# Designing a minibinder against a Pseudoalteromonas STAS/SEC14 protein

The target was a STAS/SEC14 domain-containing protein from Pseudoalteromonas.

Target sequence: MAIEHGTFTLKLLPNNIVLADAKGPWNIEAVEHYHHDIAEIVASFNGAPWRHIAILRSETLFMPDVVARLEQHFLWRKKHNVLSDTTILSNSFSENISKQQIHRMFEKFDMPHFFANDLDAALKQINELNAL

Starting minibinder: DDDDDDSEESRRRKRMAYWVLIKAAFFILYSGEITDLDDLFDYFVDLNEDNNLNLSDDEIERVVDFAYDMYQKGEYGGSYELAEKFIDSMM

Structure prediction before any mutation:
């Protein structure tokens, strides 16, 4: 049995914004745990739309098996009414290539995705999106 | 005795550098953007410099060869353990 690698926390912000703060590296067990926890929060929205912000720290590149599991989770997000995903790379050891990997994952599923430099910028982006 | 913290920190940083390069190699190979070994090597020489990973050209070549071999064999699943064994062999 593989031990969970990496850490994360989830926080519900106003207006159905789910904030993840996660420090890599992560294995499949960590993604499974994250999926179960965020699914409980999203269930509380009773099908209402929501948005996700993820702060990813440290070792932010995903192994191929983790990518495959995250892609299954992305399909779940689409089916559960996510409106947008925003990624904040903070103190990442591989920022440029992590941006490429993450962008490709969201592009593959035609999911609205943005990068932001920090939480304040991410929230400003979301406010602008809500005004459209 | 583990009284040489600088040596242990240096080893941890080097292990992290190998992990970054291996994961990047898998990402690029899986995406299909670069599949020629010489082009992949050149890309990772740039990546090593851009991220201050401090690996030698020989070390980069070995990582690229390892990742390419795993890619060709389709051994993505469970690759953490194989990569860890490879990194141990480089240390």
């Amino acid at each position: 049995m593989a031990i969970e690698h990496g850490t994360f926390t989830l926080k519900l912000l106003p207006n159905n914004i789910v904030l993840a703060d996660a420090k890599g590296p992560w294995n499949i067990e960590a993604v499974e745990h994250y999926h179960h926890d965020i699914a409980e929060i999203v269930a509380s929205f009773n099908g209402a739309p929501w948005r996700h912000i993820a702060i990813l720290r440290s070792e932010t590149l995903f192994m191929p098996d983790v990518v495959a599991r995250l892609e299954q989770h992305f399909l779940w997000r689409k089916k559960h009414n996510v409106l947008s995903d925003t990624t904040i790379l903070s103190n990442s050891f591989s920022e440029n290539i992590s941006k490429q990997q993450i962008h490709r994952m969201f592009e593959k599923f035609d999911m609205p995705h943005f990068f932001a430099n920090d939480l304040d910028a991410a929230l400003k982006q979301i406010n602008e999106l809500n005004a459209l | 005795d583990d009284d040489d913290d600088d040596s242990e920190e240096s080893r941890r940083r080097k292990r992290m550098a190998y992990w970054v390069l291996i994961k990047a190699a898998f990402f690029i190979l899986y995406s299909g953007e670069i599949t020629d070994l010489d082009d992949l090597f050149d890309y990772f020489v740039d990546l090593n410099e851009d991220n201050n990973l401090n690996l030698s050209d020989d070390e980069i070549e070995r990582v690229v060869d390892f990742a390419y071999d795993m890619y060709q064999k389709g051994e993505y699943g469970g690759s953490y353990e194989l990569a860890e064994k490879f990194i141990d062999s480089m240390m």

All structures and binding effects described here are computed predictions, and none was measured.

## Helix 1 and the neighboring loop

Round 1 introduced M16F+F26L+S79A, and this variant was predicted to be a weaker binder than the parent sequence, at this point the starting design. In the binder's helix 1, M16 had rested against target E59 and F93, and F26 against target M63 and P64. S79, in binder helix 4, had only grazed that second pair. The variant could not be placed reliably on the target, so its contacts were unknown. Leucine may have covered M63 and P64 less well than a flat ring, but any of the mutations could have been responsible.

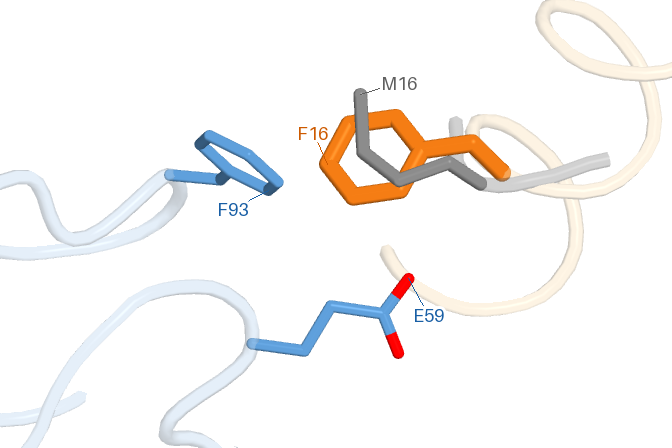
M16F near target E59 and F93, with the old side chain in gray, the new one in orange and target residues in blue. Dashes in these pictures mark polar contacts in a single prediction; the discussion ignores those that don't recur across predictions.

In round 2, the computed verdict on A24D+E33Q+Y80M was greatly reduced binding. Binder A24 had faced target I97, the loop residue E33 had formed a salt bridge with target R104, and Y80 in helix 4 had leaned on target H5. No dependable model of the complex emerged. Chemically, there were several possible costs: aspartate put a charge where a methyl group had met a hydrophobic side chain, glutamine removed the charge that paired with arginine, and methionine replaced a broad ring.

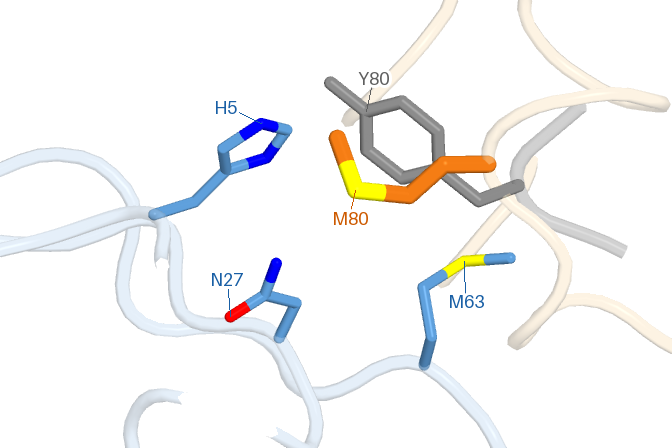
Y80M, with the variant overlaid on the earlier design's pose, near target H5, N27 and M63.

The binder with K23Y+Y76F, in round 3, was predicted to underperform the parent sequence. Binder K23 had done two jobs, pairing with target E59 through its charged tip while lying against target L61 and M63. Binder Y76, in a loop, had touched target P64. The variant's position on the target was uncertain. Tyrosine at 23 could not form the salt bridge and added rigid bulk, while phenylalanine at 76 lacked the old hydroxyl, and these effects could not be separated.

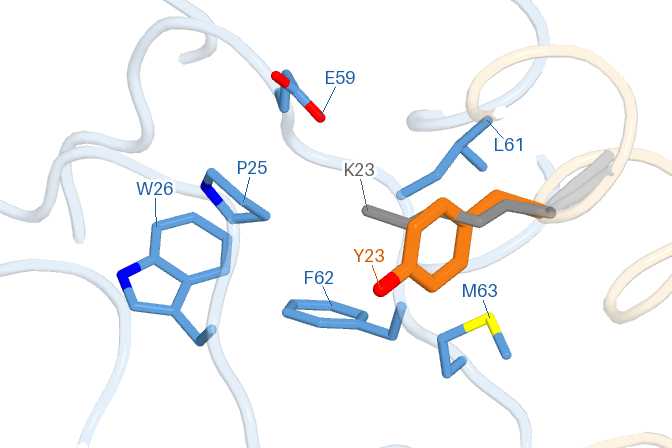
K23Y beside target P25, W26, E59, L61, F62 and M63, with the variant overlaid on the earlier design's pose.

The K23V+A24M+S31Y variant of round 4 was also a weaker binder than the parent sequence in the prediction, and again had no trustworthy bound structure. All three sites lay in helix 1, where K23 had met target E59, L61 and M63, A24 had met target I97, and S31 had met target R104. Enlarging two small residues may have crowded the interface. Valine, which branches close to the backbone, also tends to suit helices less well than lysine.

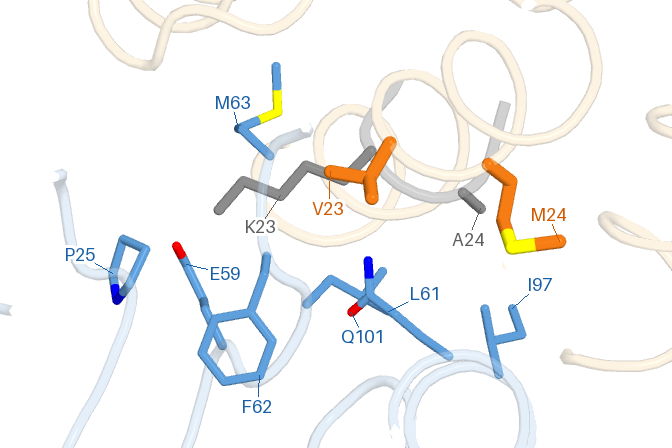
K23V and A24M among target P25, E59, L61, F62, M63, I97 and Q101.

For round 5, the predicted verdict on E33D was improved binding. Both glutamate and aspartate at this binder loop position formed a salt bridge with target R104, so the contacts alone did not explain the gain. Aspartate is one methylene shorter and may have held the same charge in place with less flexibility to lose. Because the mutation came alone, the improvement belonged to it, and D33 entered the parent sequence.

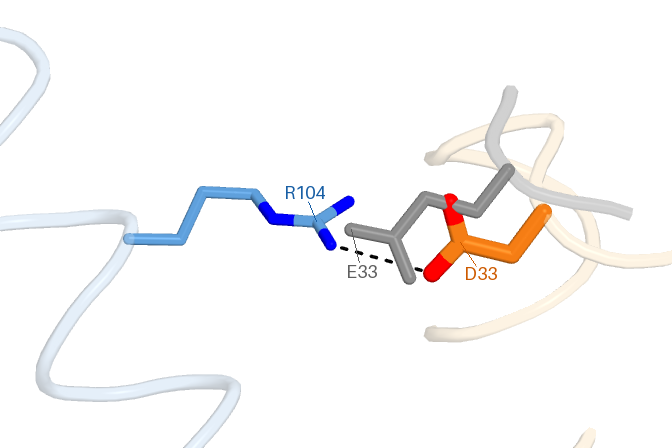
E33D next to target R104.

## Helix 1 along target E59, L61 and I97

In round 6, the binder with M16E+K23A+F27Y was predicted to outbind the parent sequence. Binder Y27 kept the old ring's contacts with target I97, Q100, Q101 and R104, and added hydrogen bonds to Q100 and R104. Tyrosine suited this mixed surface, offering a ring to the hydrocarbon portions and a hydroxyl to polar groups. Binder A23 retained contact with target L61 but gave up M63 and the E59 salt bridge. Meanwhile, binder W19 gained contacts with target P25, E59 and M63, perhaps using space the lysine had vacated.

There were apparent costs too. Binder E16 still touched target E59 and F93 but brought a negative charge close to that of E59, and binder S31 lost a hydrogen bond to target R104. No single mutation could be credited, although the result showed that the lysine's salt bridge was dispensable in this combination. All three were carried forward.

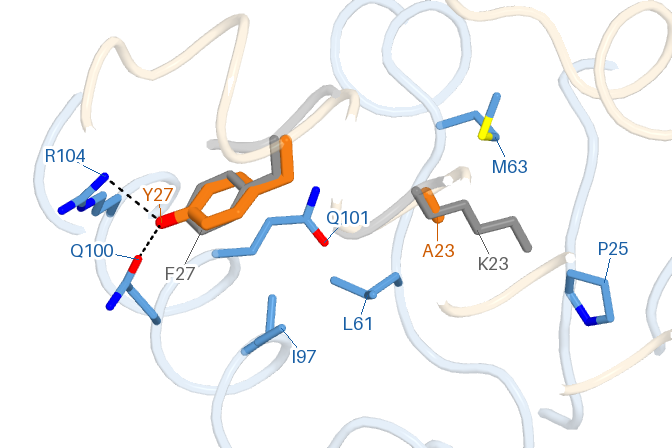
F27Y and K23A with target P25, L61, M63, I97, Q100, Q101 and R104.

Round 7 brought A23Y+D33W, a variant predicted to be a much weaker binder than the parent sequence. Binder A23 had sat against target L61, and D33 had paired with target R104. With no credible placement for the variant, the explanation was an inference: tyrosine may have been too large for the space by L61, and tryptophan could not replace aspartate's negative charge.

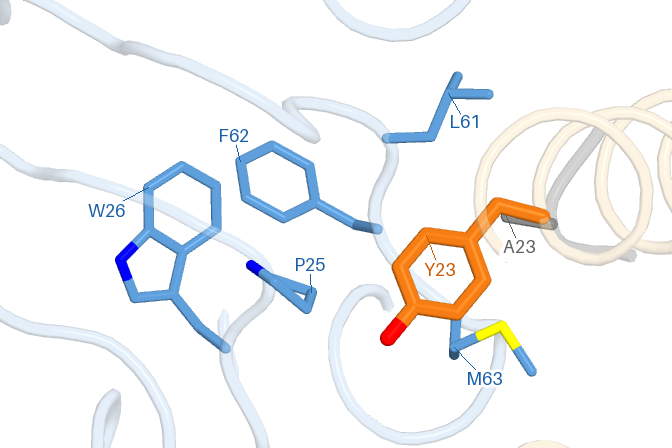
A23Y near target P25, W26, L61, F62 and M63.

The modelled verdict on E16Y, in round 8, was reduced binding. Binder Y16 touched target E59 and F93, as glutamate had, without the clash of like charges. Elsewhere, binder A23, S31 and Y76 regained interactions with target M63, R104 and P64, respectively, while a backbone-to-backbone hydrogen bond between binder G78 and target D65 disappeared. These mostly encouraging changes did not account for the decline. Removing an apparent repulsion was no guarantee of a better prediction.

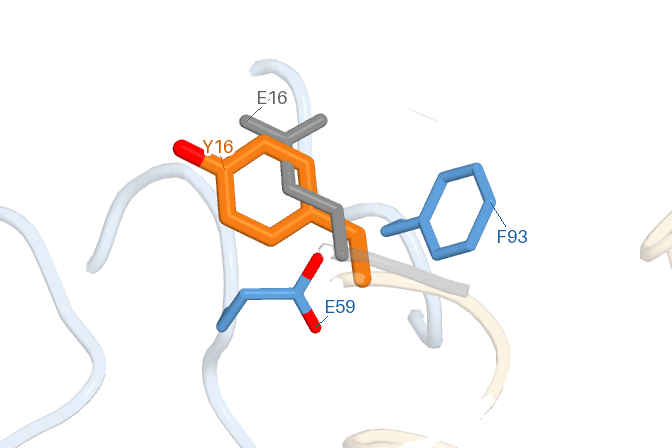
E16Y beside target E59 and F93.

The binder with A24M+F26Q+L47Q was expected to fall far short of the parent sequence in round 9. Binder M24 pressed on target L61 and I97, which alanine had only brushed. However, Q26 kept just the P64 contact of the old phenylalanine, losing target M63, and Q47 in helix 2 no longer held steadily to target I97 as leucine had. The backbone bond from binder G78 to target D65 was also lost. Putting polar amides at two hydrophobic contacts plausibly cost more than any benefit from methionine.

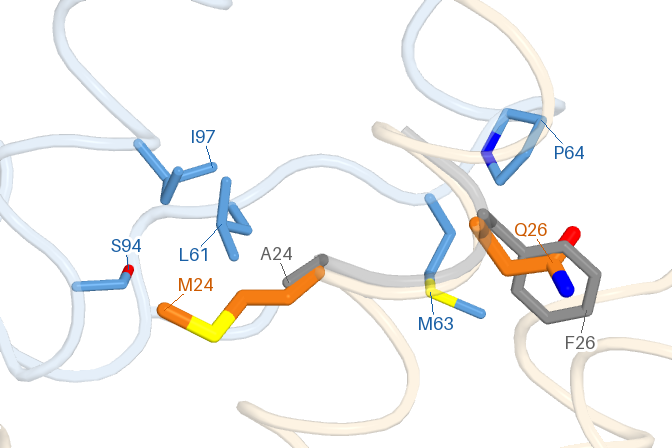
A24M and F26Q with target L61, M63, P64, S94 and I97.

## Around target P64, D65 and P25

The I28Y+Y76I variant of round 10 was predicted to be a stronger binder than the parent sequence. By then, neither old residue had a persistent contact with the target. The new Y28 in helix 1 lightly touched target I97 and Q100, while I76 in the loop settled against target P64 and D65. A compact hydrophobic side chain is a reasonable partner for a proline ring, although neither mutation was tested alone.

Binder G78 now bonded to target D65 through its own backbone but no longer to the backbone of D65. Binder A23 recovered its contact with target M63, and S31 its hydrogen bond to target R104. Both mutations joined the parent sequence.

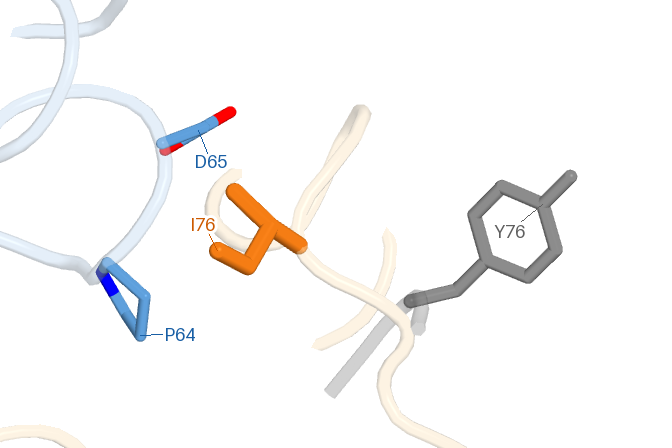
Y76I against target P64 and D65.

In round 11, the predicted verdict on E16A+Y80G+A83V was reduced binding. Binder Y80 had spread across target H5, P25, W26 and N27, whereas glycine only skimmed target D65. Binder A16 touched target E59 as well as F93, V83 kept alanine's contact with target M63, and W19 gained target L61. Hydrogen bonds were lost from binder S31 to target R104, and from the G78 and S79 backbones to target D65. Removing the tyrosine was the likeliest cause, since glycine both uncovered a broad patch and could have loosened helix 4.

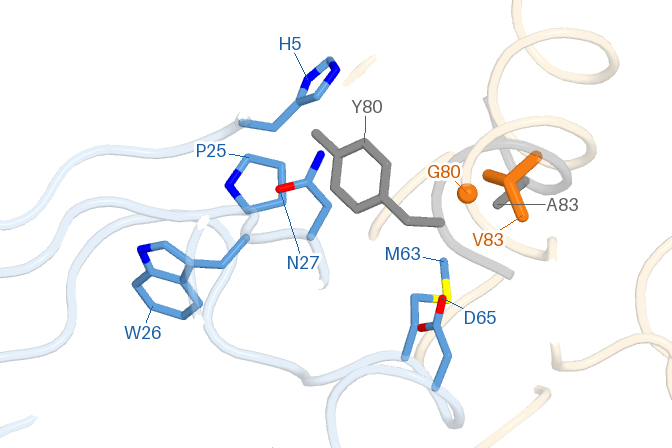
Y80G and A83V near target H5, P25, W26, N27, M63 and D65.

The binder with E16R+A23F+Y80L, in round 12, was computed to underperform the parent sequence by a wide margin. Binder R16 touched target F93 as before, without forming a salt bridge to target E59. F23 added target P25 and E59 to alanine's contacts with L61 and M63, and L80 exchanged target W26 for M63. However, binder W19 lost target P25, binder I22 lost target M63, and S31 lost its bond to target R104. The ring at 23 may have gained its contacts by displacing its neighbors.

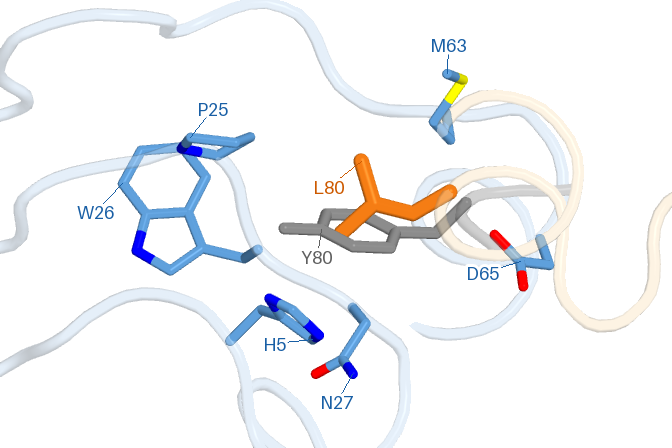
Y80L with target H5, P25, W26, N27, M63 and D65.

## Helix 1 near target F93 and I97

The E16D variant of round 13 was about the same as the parent sequence in predicted binding. Either acid at binder position 16 rested against target F93. Shortening the side chain had helped at position 33, but here the exact reach seemed to matter little, perhaps because there was no salt bridge to adjust. E16 was retained.

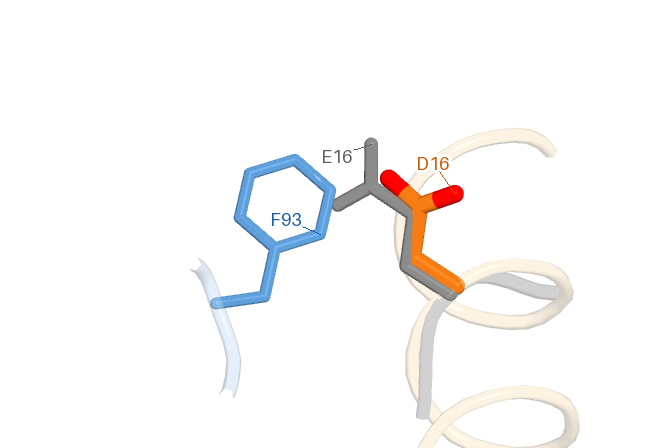
E16D beside target F93.

For round 14, the computed verdict on E16L+A23E+Y28H was sharply reduced binding, and the complex could not be modelled with confidence. Binder E16 had touched target F93, A23 had nestled against target L61 and M63, and Y28 had made glancing contact with target I97 and Q100. Glutamate at 23 was a plausible culprit, placing a negative charge against hydrophobic residues and near target E59, but the other mutations may have contributed.

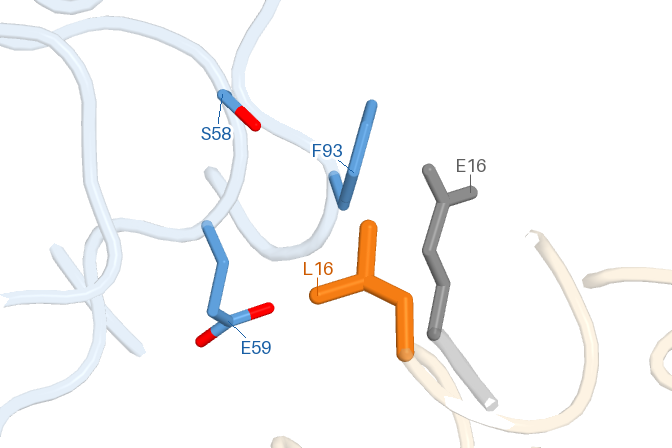
E16L near target S58, E59 and F93, with the variant overlaid on the earlier design's pose.

In round 15, the binder with A23L+Y27M+Y28K was predicted to do far worse than the parent sequence, again without a reliable bound arrangement. Methionine lacked the ring and hydroxyl with which binder Y27 had covered target I97, Q100, Q101 and R104 and bonded to the arginine. Leucine added bulk by target L61 and M63, and lysine brought a positive charge to a site that had lightly touched target I97 and Q100. Each was a possible liability.

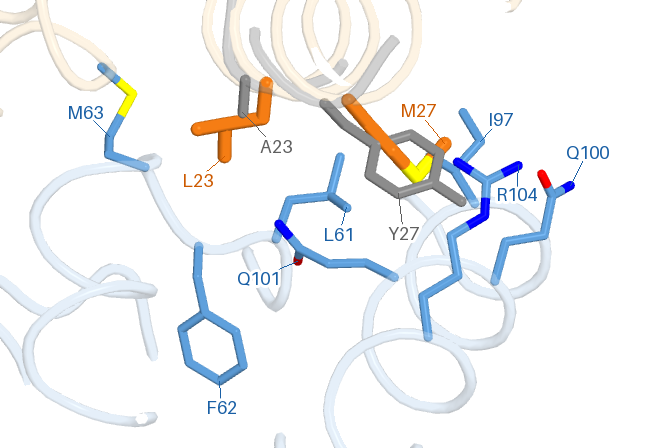
Y27M and A23L among target L61, F62, M63, I97, Q100, Q101 and R104.

The E16L+V20I+Y30A variant of round 16 was modelled as a much weaker binder than the parent sequence. Binder L16 touched target E59 in addition to F93, and position 20 shifted from target S94 to F93. Alanine at 30 lost the tyrosine's hold on target P64. Farther away, binder E81 lost its contact with target A2 and its hydrogen bond to target N27. Uncovering P64 may have mattered, though E16L had now appeared in two poor combinations and could not be excluded.

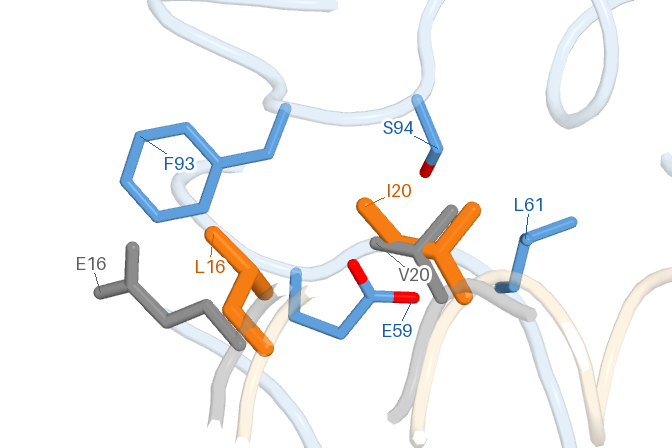
V20I and E16L with target E59, L61, F93 and S94.

## Target M63 to D65

In round 17, the predicted verdict on W19F+G77E+S79T was improved binding. Binder F19 touched target P25, E59 and M63, just as tryptophan had, and loop residue E77 grazed target D65, just as glycine had. T79 preserved serine's contact with target P64 and its hydrogen bonds to the backbone and side chain of D65. The contacts therefore did not explain the gain. A smaller ring may have fitted more easily, or the other mutations may have stiffened the entry to helix 4. All three were kept.

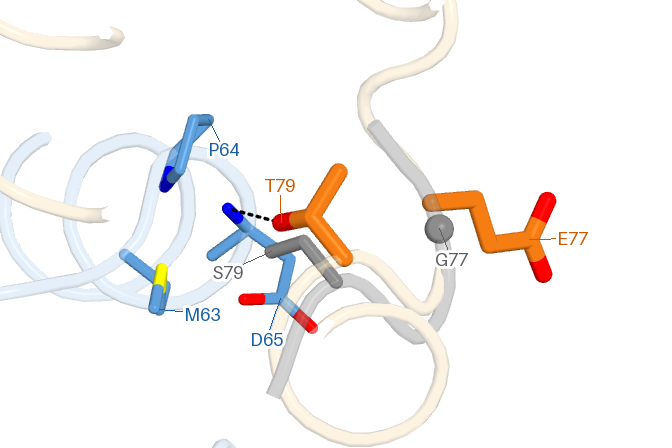
S79T and G77E near target M63, P64 and D65.

## What the target wants from a binder

The round 17 design was the best overall, with a confidently modelled interface and far better predicted binding than the start. It carried M16E+W19F+K23A+F27Y+I28Y+E33D+Y76I+G77E+S79T.

Final sequence: DDDDDDSEESRRRKREAYFVLIAAAFYYLYSGDITDLDDLFDYFVDLNEDNNLNLSDDEIERVVDFAYDMYQKGEIEGTYELAEKFIDSMM

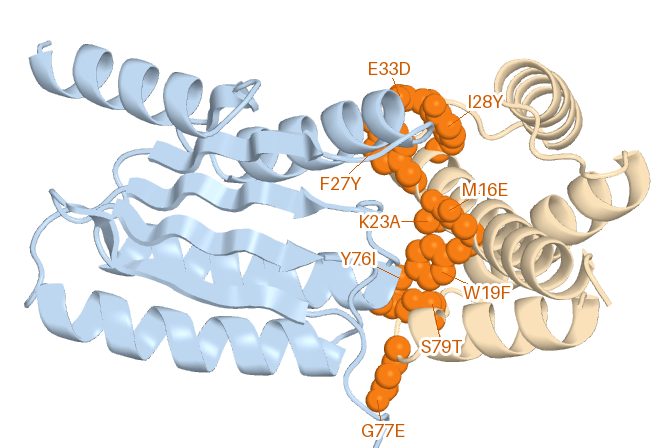
The final complex, with the target in pale blue, the binder in pale orange and side chains that differ from the start as orange spheres.

The predictions favored hydrophobic cover over target M63 and P64, supplied by binder F19, I22, F26, Y30, I76 and A83. They favored small alanines at binder positions 23 and 24, facing target L61, M63 and I97. Binder Y80 provided a broad ring across target H5, P25, W26 and N27, while V20, N51 and L53 gathered around target F93.

Polar contacts centered on two target residues. R104 accepted a short acid at binder position 33, with hydrogen bonds from Y27 and S31, and Y27 also covered target I97, Q100 and Q101. Target D65 was held by the backbone of binder residues 78 to 80 and by a small hydroxyl side chain at 79. At binder position 16, either acid did about equally well and tyrosine did worse, despite the nearby target E59.

The predictions disfavored designs that put bulk or an acid at binder positions 23 or 24, removed the rings at 26, 27, 30 or 80, or dropped the negative charge at 33. Those mutations all came in combinations, so they are patterns to be wary of, with their individual costs still unknown.